# Fitting a nanobody to a bacterial amidase

The target is an N-acetylmuramoyl-L-alanine amidase from Rhodospirillales, or possibly one domain of it. The binding site is mostly loops, with contributions from helix and strand residues.

Target sequence: MQVKRNRLEGVPFDATPHVGGPITPRFIVMHYTAGGSALGSVRAIKDRGLSAHLFVERDGSIIQTVDFTTEAFHAGPSSWRGFNGLNGHSIGIEIANLGFLDKRAGDGWTRDGLGRVFTADQVVVARHRNGGPEMAWESYPEAQLRAVEAITLALRAAYPTIQEVVGHDDIAPRRKVDPGPAFPMRRFQSLGGAAGSGTLAERDLGQFEVVVRDELNLRGGPGPAFTVLAKLAPGTKLRVLREDGDWRLVDLQGDGVQDGFVHGAFLRRLGS

Starting nanobody: EVQLVESGGGLVQAGGSLRLSCVASGINVKYVNMAWYRQPPGNERDWVATINGAFIMYADSVKGRFTVSRDNAKNTLYLQMNSLEPEDTATYYCWDDDREIWGQGTLVTVSS

The predicted pose of the binder on its target:
């Protein structure tokens, strides 16, 4: 995947009139659409006078609507690393995803007017780091994540001015929650160079070590039916943020940000 | 065009309660990321609360005392304010975050 003349080569381009002036891309901002399909979201935000550079469907197909060095209207009021108004400094990627699912339907989750029920293997249960209640969040399919990963690598190669990959919920923490806790942001922050990293002082239950024969599943919620997000090797060190019955909410990187749930029987407390 | 009209402000004694309303037209409050802000006399606007569907966040200064809700049939956002203190004296604004539009504001005065 390559960038040519500020466009992804071989990707459909559906121009929007809702553009600003030239930009130097310094950030990639991840969004979810809060809608059903990427194509539907292209049309919906165009009708509202808004835009983004790229839209990525659940199957990994991509639509581009703005040249990468032209301002799109995706970030709104925002601030990051001393920059204000990140539309003028960033490339916006809209990822087809519903976000949070705020209603229960039997053992599953849904949203008003959706006409579909999501099961435990289709969601991540999390409290957003910016506040609010614990919710179920639609998970991102691997095909979609691979497409976003390829885009991120192509953009960083084409625009060496790109310093960092961030969420809308990083640059506008009081008003936005996308791409949300189901999005594996750390996977994208290390791509193509040194991502911005920060270690925060812990407020947790201490340091533990994974004690298993082979691998321990890291899950999107407190139970064996929740999606496996990653597999942890024996001896992996982590911090426990809280207990939820037999399950432990863990932080793998010590930055105070939850990574998922593991069964507590496979953890051993280390000396702090 | 989008319009936001706040009402329900007034004078209230400390410890009292008020409910503010924000009636919207040109949008559907069910699907819009919205917020309450307040501007104390002679000060900048401060964030109070955000509502996006069932997802709700509060400023620490109002948590436990203020509640955001909506009535989708009336296309109205509410702010229920309990245990009011003189520090809550401000003009309260409704904000459409998706379109960056303010309402006109409604004045709340809390007397000691």
């Amino acid at each position: 995947m390559q960038v040519k003349r500020n466009r992804l080569e071989g990707v459909p381009f559906d121009a929007t009139p809702h553009v600003g002036g030239p930009i130097t891309p310094r950030f990639i901002v991840m969004h979810y659409t809060a809608g059903g399909s990427a194509l539907g979201s292209v049309r919906a935000i165009k009708d509202r006078g808004l835009s983004a550079h790229l839209f990525v469907e659940r199957d990994g197909s991509i639509i581009q609507t703005v040249d990468f060095t032209t301002e799109a209207f995706h970030a709104g009021p925002s601030s990051w690393r001393g920059f204000n108004g990140l539309n003028g400094h960033s490339i916006g990627i809209e990822i087809a995803n519903l976000g949070f699912l705020d209603k229960r339907a039997g053992d599953g989750w849904t949203r008003d007017g959706l006409g579909r029920v999501f099961t435990a293997d289709q969601v991540v249960v999390a409290r957003h780091r910016n506040g609010g209640p614990e919710m179920a969040w639609e998970s991102y399919p691997e095909a979609q994540l691979r497409a976003v990963e390829a885009i991120t690598l192509a953009l960083r190669a084409a625009y060496p001015t790109i310093q960092e990959v961030v969420g809308h919920d990083d640059i506008a923490p009081r008003r936005k929650v996308d791409p949300g806790p189901a999005f594996p942001m750390r996977r994208f922050q290390s791509l193509g160079g040194a991502a911005g990293s920060g270690t925060l002082a812990e407020r947790d239950l201490g340091q533990f070590e994974v004690v298993v024969r082979d691998e321990l599943n890291l899950r999107g919620g407190p139970g064996p039916a929740f999606t496996v997000l990653a597999k942890l090797a024996p001896g992996t060190k982590l911090r426990v943020l809280r207990e939820d019955g037999d399950w432990r909410l863990v932080d793998l990187q010590g930055d105070g940000v939850q990574d998922g749930f593991v069964h507590g029987a496979f953890l051993r407390r280390l000396g702090s | 065009e989008v319009q936001l009209v706040e009402s329900g402000g007034g004078l209230v004694q400390a410890g009292g309660s008020l409910r503010l309303s924000c009636v919207a037209s040109g949008i559907n409050v069910k699907y819009v990321n919205m917020a309450w802000y307040r501007q104390p006399p002679g000060n900048e606007r401060d964030w109070v609360a955000t509502i996006n569907g069932a997802f709700i966040m509060y400023a620490d200064s109002v948590k436990g005392r203020f509640t955001v809700s909506r009535d989708n049939a009336k296309n109205t956002l509410y702010l229920q304010m309990n245990s009011l203190e003189p520090e809550d004296t401000a003009t309260y604004y409704c904000w459409d975050d998706d379109r960056e539009i303010w309402g006109q504001g409604t004045l709340v005065t809390v007397s000691s």

Numbering runs sequentially along each chain, without an antibody scheme. Nothing here is measured in a lab: the structures and the effect of every edit are computed predictions.

The binder's CDR1 loop faces an acidic patch, target Asp102 and Asp112. CDR2 meets a largely hydrophobic surface around target His128, Met135 and Val177. CDR3 reaches target Arg175 and Lys176 in a basic loop, and Arg48 in a helix. Each round edits the parent, the best binder so far.

## CDR2 and its neighboring loops

Round 1. What happens on changing methionine 57 to histidine and glutamate 100 to leucine?

Result: The design ranks better and becomes the parent. Binder His57 keeps methionine's contact with target Arg174, while Leu100 rests against target Leu50, a hydrophobic pairing where glutamate made little contact. Binder Lys30 and Tyr31 also gain polar bonds to target Asp102. Neither edit can be credited alone.

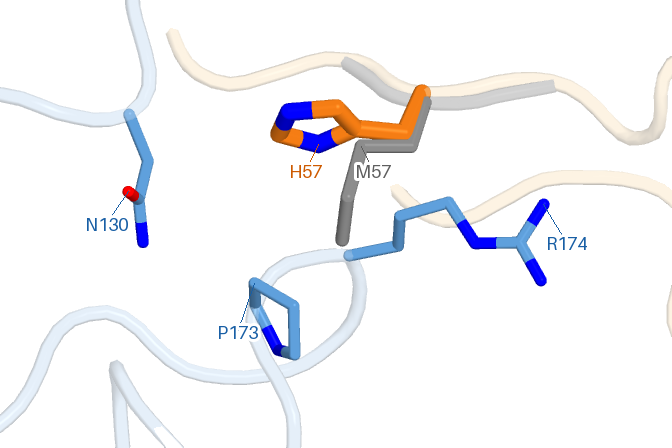
Methionine 57 to histidine near target Asn130 and Arg174, with the old binder overlaid on the new pose: old side chain gray, new orange, target residues blue. Dashes in these pictures mark polar contacts in a single prediction; the discussion ignores those that don't recur across predictions.

Round 2. How does alanine 54 to arginine fare?

Result: It scores far below the parent. Both side chains lie against target Pro133, so the contacts leave the drop unexplained.

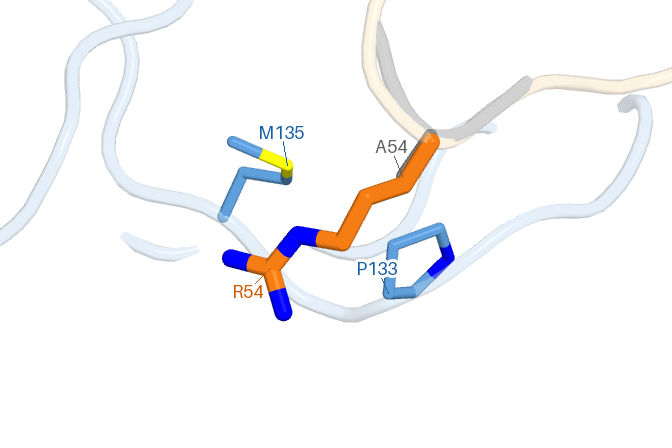
Alanine 54 to arginine beside target Pro133 and Met135.

Round 3. What does lysine 30 to leucine do?

Result: Computed binding goes down sharply. Binder Lys30 forms salt bridges with target Asp102 and Asp112, whereas the leucine variant cannot be placed reliably. A nonpolar side chain probably leaves those acids short of a partner.

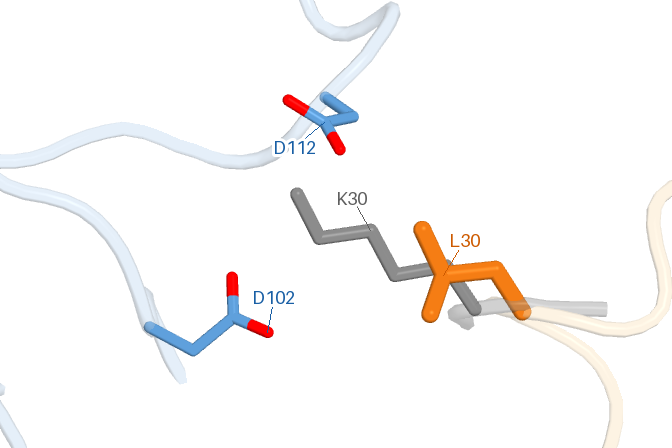
Lysine 30 to leucine by target Asp102 and Asp112.

Round 4. What about histidine 57 to arginine, arginine 99 to serine and leucine 100 to phenylalanine together?

Result: The combination ranks far worse. Binder Arg57 hydrogen-bonds to the backbone of target Asn130 and Pro173, and binder Phe100 touches target Leu50 and Gly76. However, position 99 lets go of target Arg48, and CDR1 loses bonds to the acidic patch. Those losses may outweigh the gains.

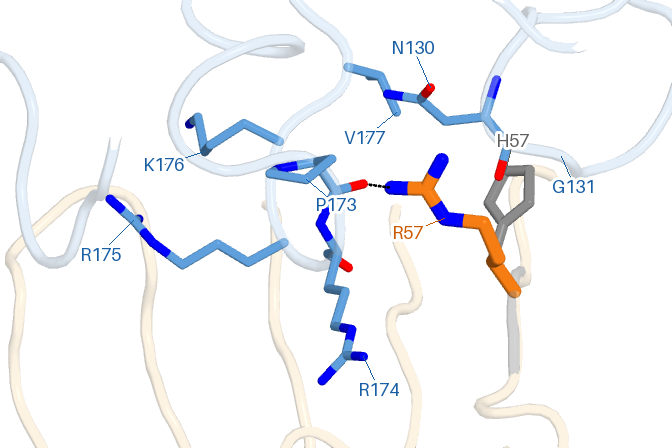
Histidine 57 to arginine near target Asn130, Gly131, Pro173 and Arg174.

Round 5. What follows from asparagine 33 to tyrosine with phenylalanine 55 to tyrosine?

Result: The pair is computed to be strongly unfavorable, and no dependable pose emerges. In the parent, binder Asn33 bonds to the backbone of target Arg175, and binder Phe55 nestles among target His128, Met135, Trp137 and Val177. Extra bulk at 33 or a buried hydroxyl at 55 could be responsible.

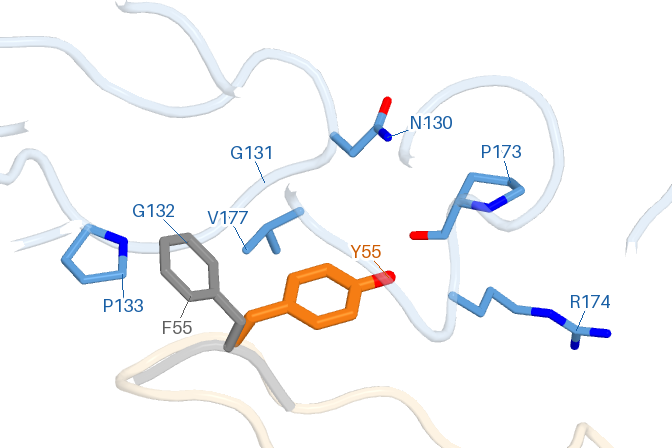
Phenylalanine 55 to tyrosine, overlaid on the parent's pose, near target Gly131, Pro133 and Val177.

## The basic loop and the helix

Round 6. Where does aspartate 97 to leucine rank?

Result: It ranks far worse than the parent. Binder Asp97 pairs its negative charge with target Arg175 and Lys176. Leucine cannot make these salt bridges, and the binder's placement becomes uncertain, suggesting that they anchor CDR3.

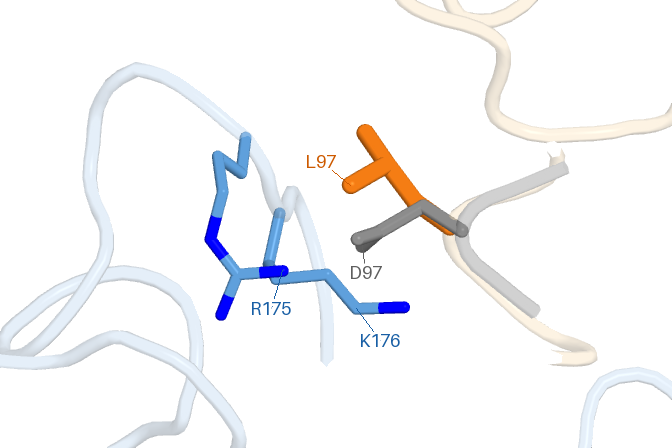
Aspartate 97 to leucine beside target Arg175 and Lys176.

Round 7. What is the effect of arginine 99 to lysine?

Result: Computed binding goes down steeply. Both residues press a positively charged side chain against target Arg48, and the contacts offer no clear reason for the difference.

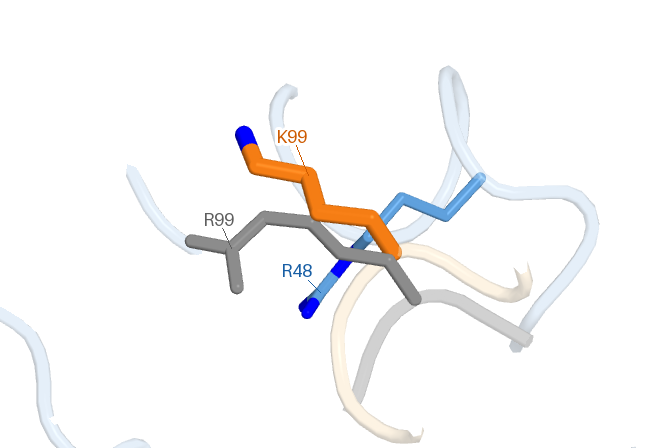
Arginine 99 to lysine next to target Arg48.

## The hydrophobic surface

Round 8. How does phenylalanine 55 to leucine fare alongside arginine 99 to lysine?

Result: The design scores below the parent. Binder Leu55 still touches target His128 and Val177 but gives up contacts that include Met135 and Trp137. Since the lysine edit alone causes a larger drop, leucine cannot simply be blamed.

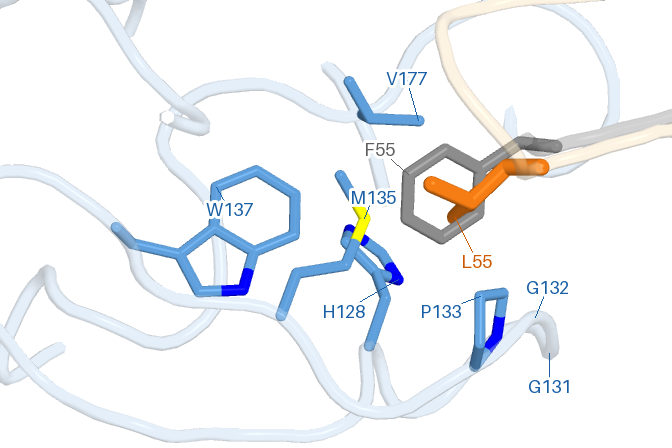
Phenylalanine 55 to leucine among target His128, Met135, Trp137 and Val177.

Round 9. What happens with phenylalanine 55 to isoleucine?

Result: Computed binding goes up, and the edit carries forward. Binder Ile55 keeps hold of target His128, Met135, Trp137 and Val177 while releasing Phe100 and Gly131 through Pro133. Binder Asn52 shifts from target Phe100 to Val177. The fit of a branched hydrophobic side chain seems to matter more than the breadth of its contact.

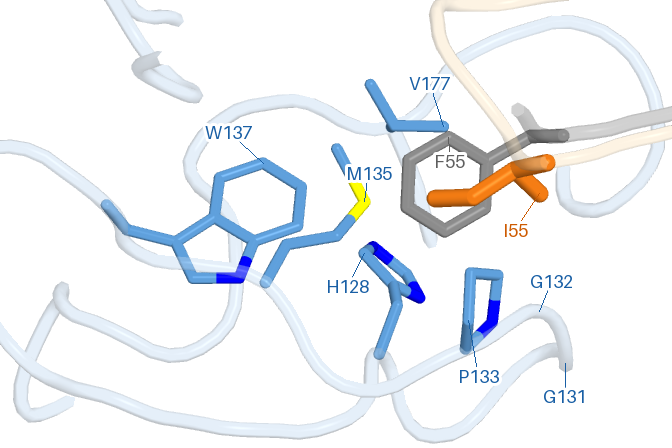
Phenylalanine 55 to isoleucine among target His128, Met135, Trp137 and Val177.

Round 10. What about tyrosine 31 to arginine with isoleucine 55 to phenylalanine?

Result: Together they rank far worse. Binder Tyr31 hydrogen-bonds to target Asp102 and Asp112 and leans on Arg111. Arginine keeps only the bond to the Asp112 backbone and brings like charge near target Arg111. Repulsion is plausible, though restoring phenylalanine also undoes the previous gain.

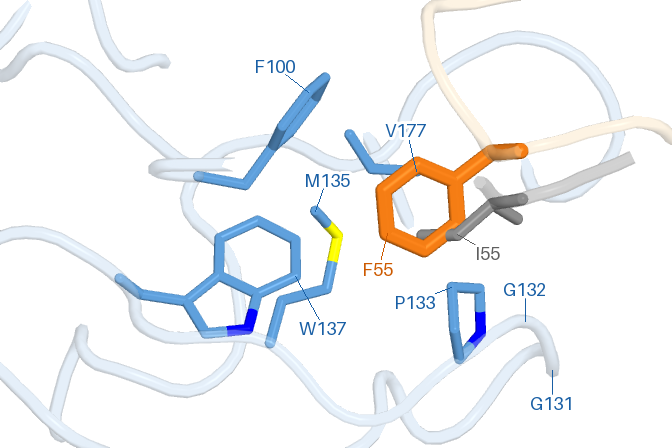
Isoleucine 55 to phenylalanine near target Phe100, Met135, Trp137 and Val177.

## Polar contacts across the three loops

Round 11. What comes of asparagine 33 to threonine, arginine 99 to histidine and leucine 100 to glutamine?

Result: The set is computed to be favorable, and all three edits join the parent. Binder His99, likely neutral, hydrogen-bonds to target Arg48, which may relieve the repulsion between two arginines. Binder Gln100 stays against target Leu50, and position 33 only grazes the basic loop before and after. Their separate contributions are unknown.

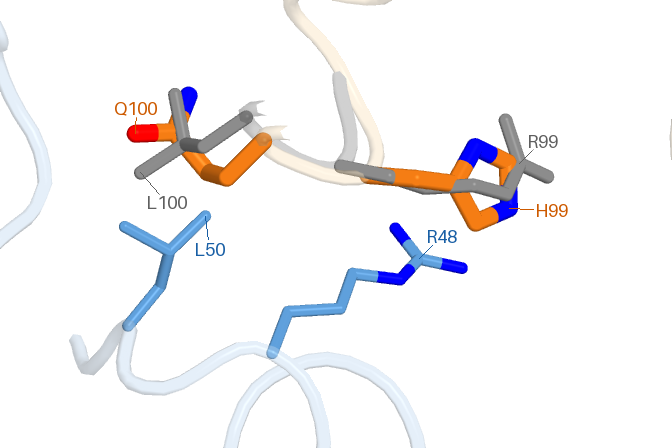
Arginine 99 to histidine and leucine 100 to glutamine by target Arg48 and Leu50.

Round 12. How do lysine 30 to arginine and threonine 50 to glutamine compare with the parent?

Result: They score far below it. Binder Gln50 adds a hydrogen bond to the backbone of target Arg175, but Arg30 bridges only to target Asp102, and binder Tyr31 loses a bond to target Asp112. A looser hold on Asp112 may be the cost, although neither edit is tested alone.

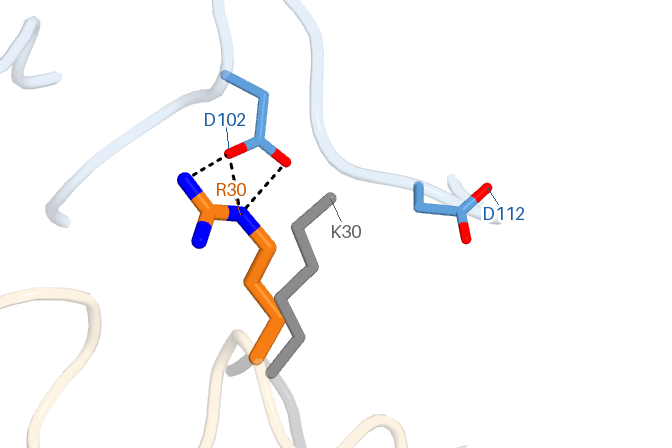
Lysine 30 to arginine by target Asp102 and Asp112.

Round 13. What do histidine 57 to methionine and histidine 99 to arginine do?

Result: Computed binding goes down a long way. Binder Met57 still touches target Asn130 and Arg174 but lacks histidine's bond to the Asn130 backbone. Binder Arg99 trades a hydrogen bond with target Arg48 for neighboring positive charges. Either change could matter.

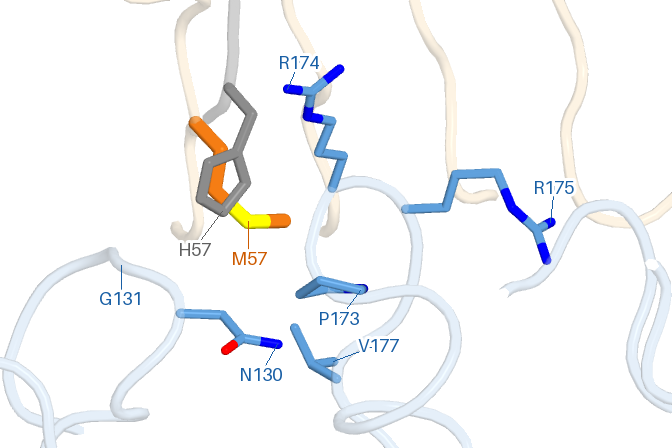
Histidine 57 to methionine near target Asn130 and Arg174.

Round 14. How does threonine 33 to tryptophan turn out?

Result: It is computed to be highly unfavorable. Where threonine hardly reaches the target, binder Trp33 contacts target Arg175, Lys176 and Val177 and bonds to the Arg175 backbone. Yet binder Tyr31 loses a hydrogen bond to target Asp112, so the large ring may be nudging CDR1 out of place.

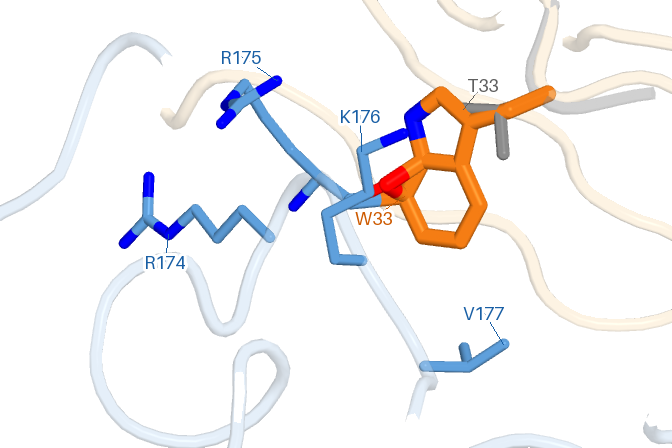
Threonine 33 to tryptophan beside target Arg175, Lys176 and Val177.

Round 15. What is the effect of tyrosine 31 to histidine?

Result: The variant ranks worse. Binder His31 hydrogen-bonds to target Asp102 and Arg111 but loses tyrosine's contacts with target Asp112. The shorter side chain apparently cannot serve both acids.

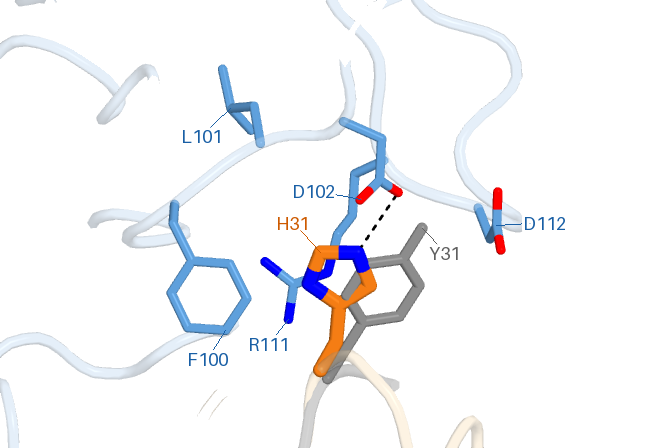
Tyrosine 31 to histidine near target Asp102, Arg111 and Asp112.

## The whole interface

The best design comes from round 11 and ranks far better than the start. Its edits leave the binder with Thr33, Ile55, His57, His99 and Gln100.

Final sequence: EVQLVESGGGLVQAGGSLRLSCVASGINVKYVTMAWYRQPPGNERDWVATINGAIIHYADSVKGRFTVSRDNAKNTLYLQMNSLEPEDTATYYCWDDDHQIWGQGTLVTVSS

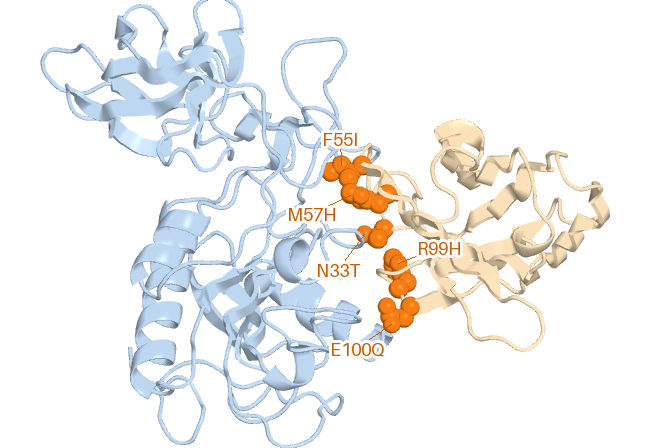
The final complex, with the target pale blue, the binder pale orange and side chains that differ from the start as orange spheres.

The predictions favor a binder that complements both charged patches. Binder Lys30 and Tyr31 engage target Asp102 and Asp112 together, while an acidic residue at binder position 97 pairs with target Arg175 and Lys176.

Against target His128, Met135, Trp137 and Val177, they favor a hydrophobic side chain at binder position 55, with isoleucine preferred to phenylalanine. Histidines at binder positions 57 and 99 supply hydrogen bonds to the target's Asn130 backbone and Arg48, though their support comes from combined edits.

The computed rankings argue against bulky residues at binder positions 33 and 54, leucine in place of the charges at 30 or 97, and probably positive charge beside target Arg48 or Arg111. They also suggest that new contacts are a poor trade when CDR1 loses part of its grip on target Asp112.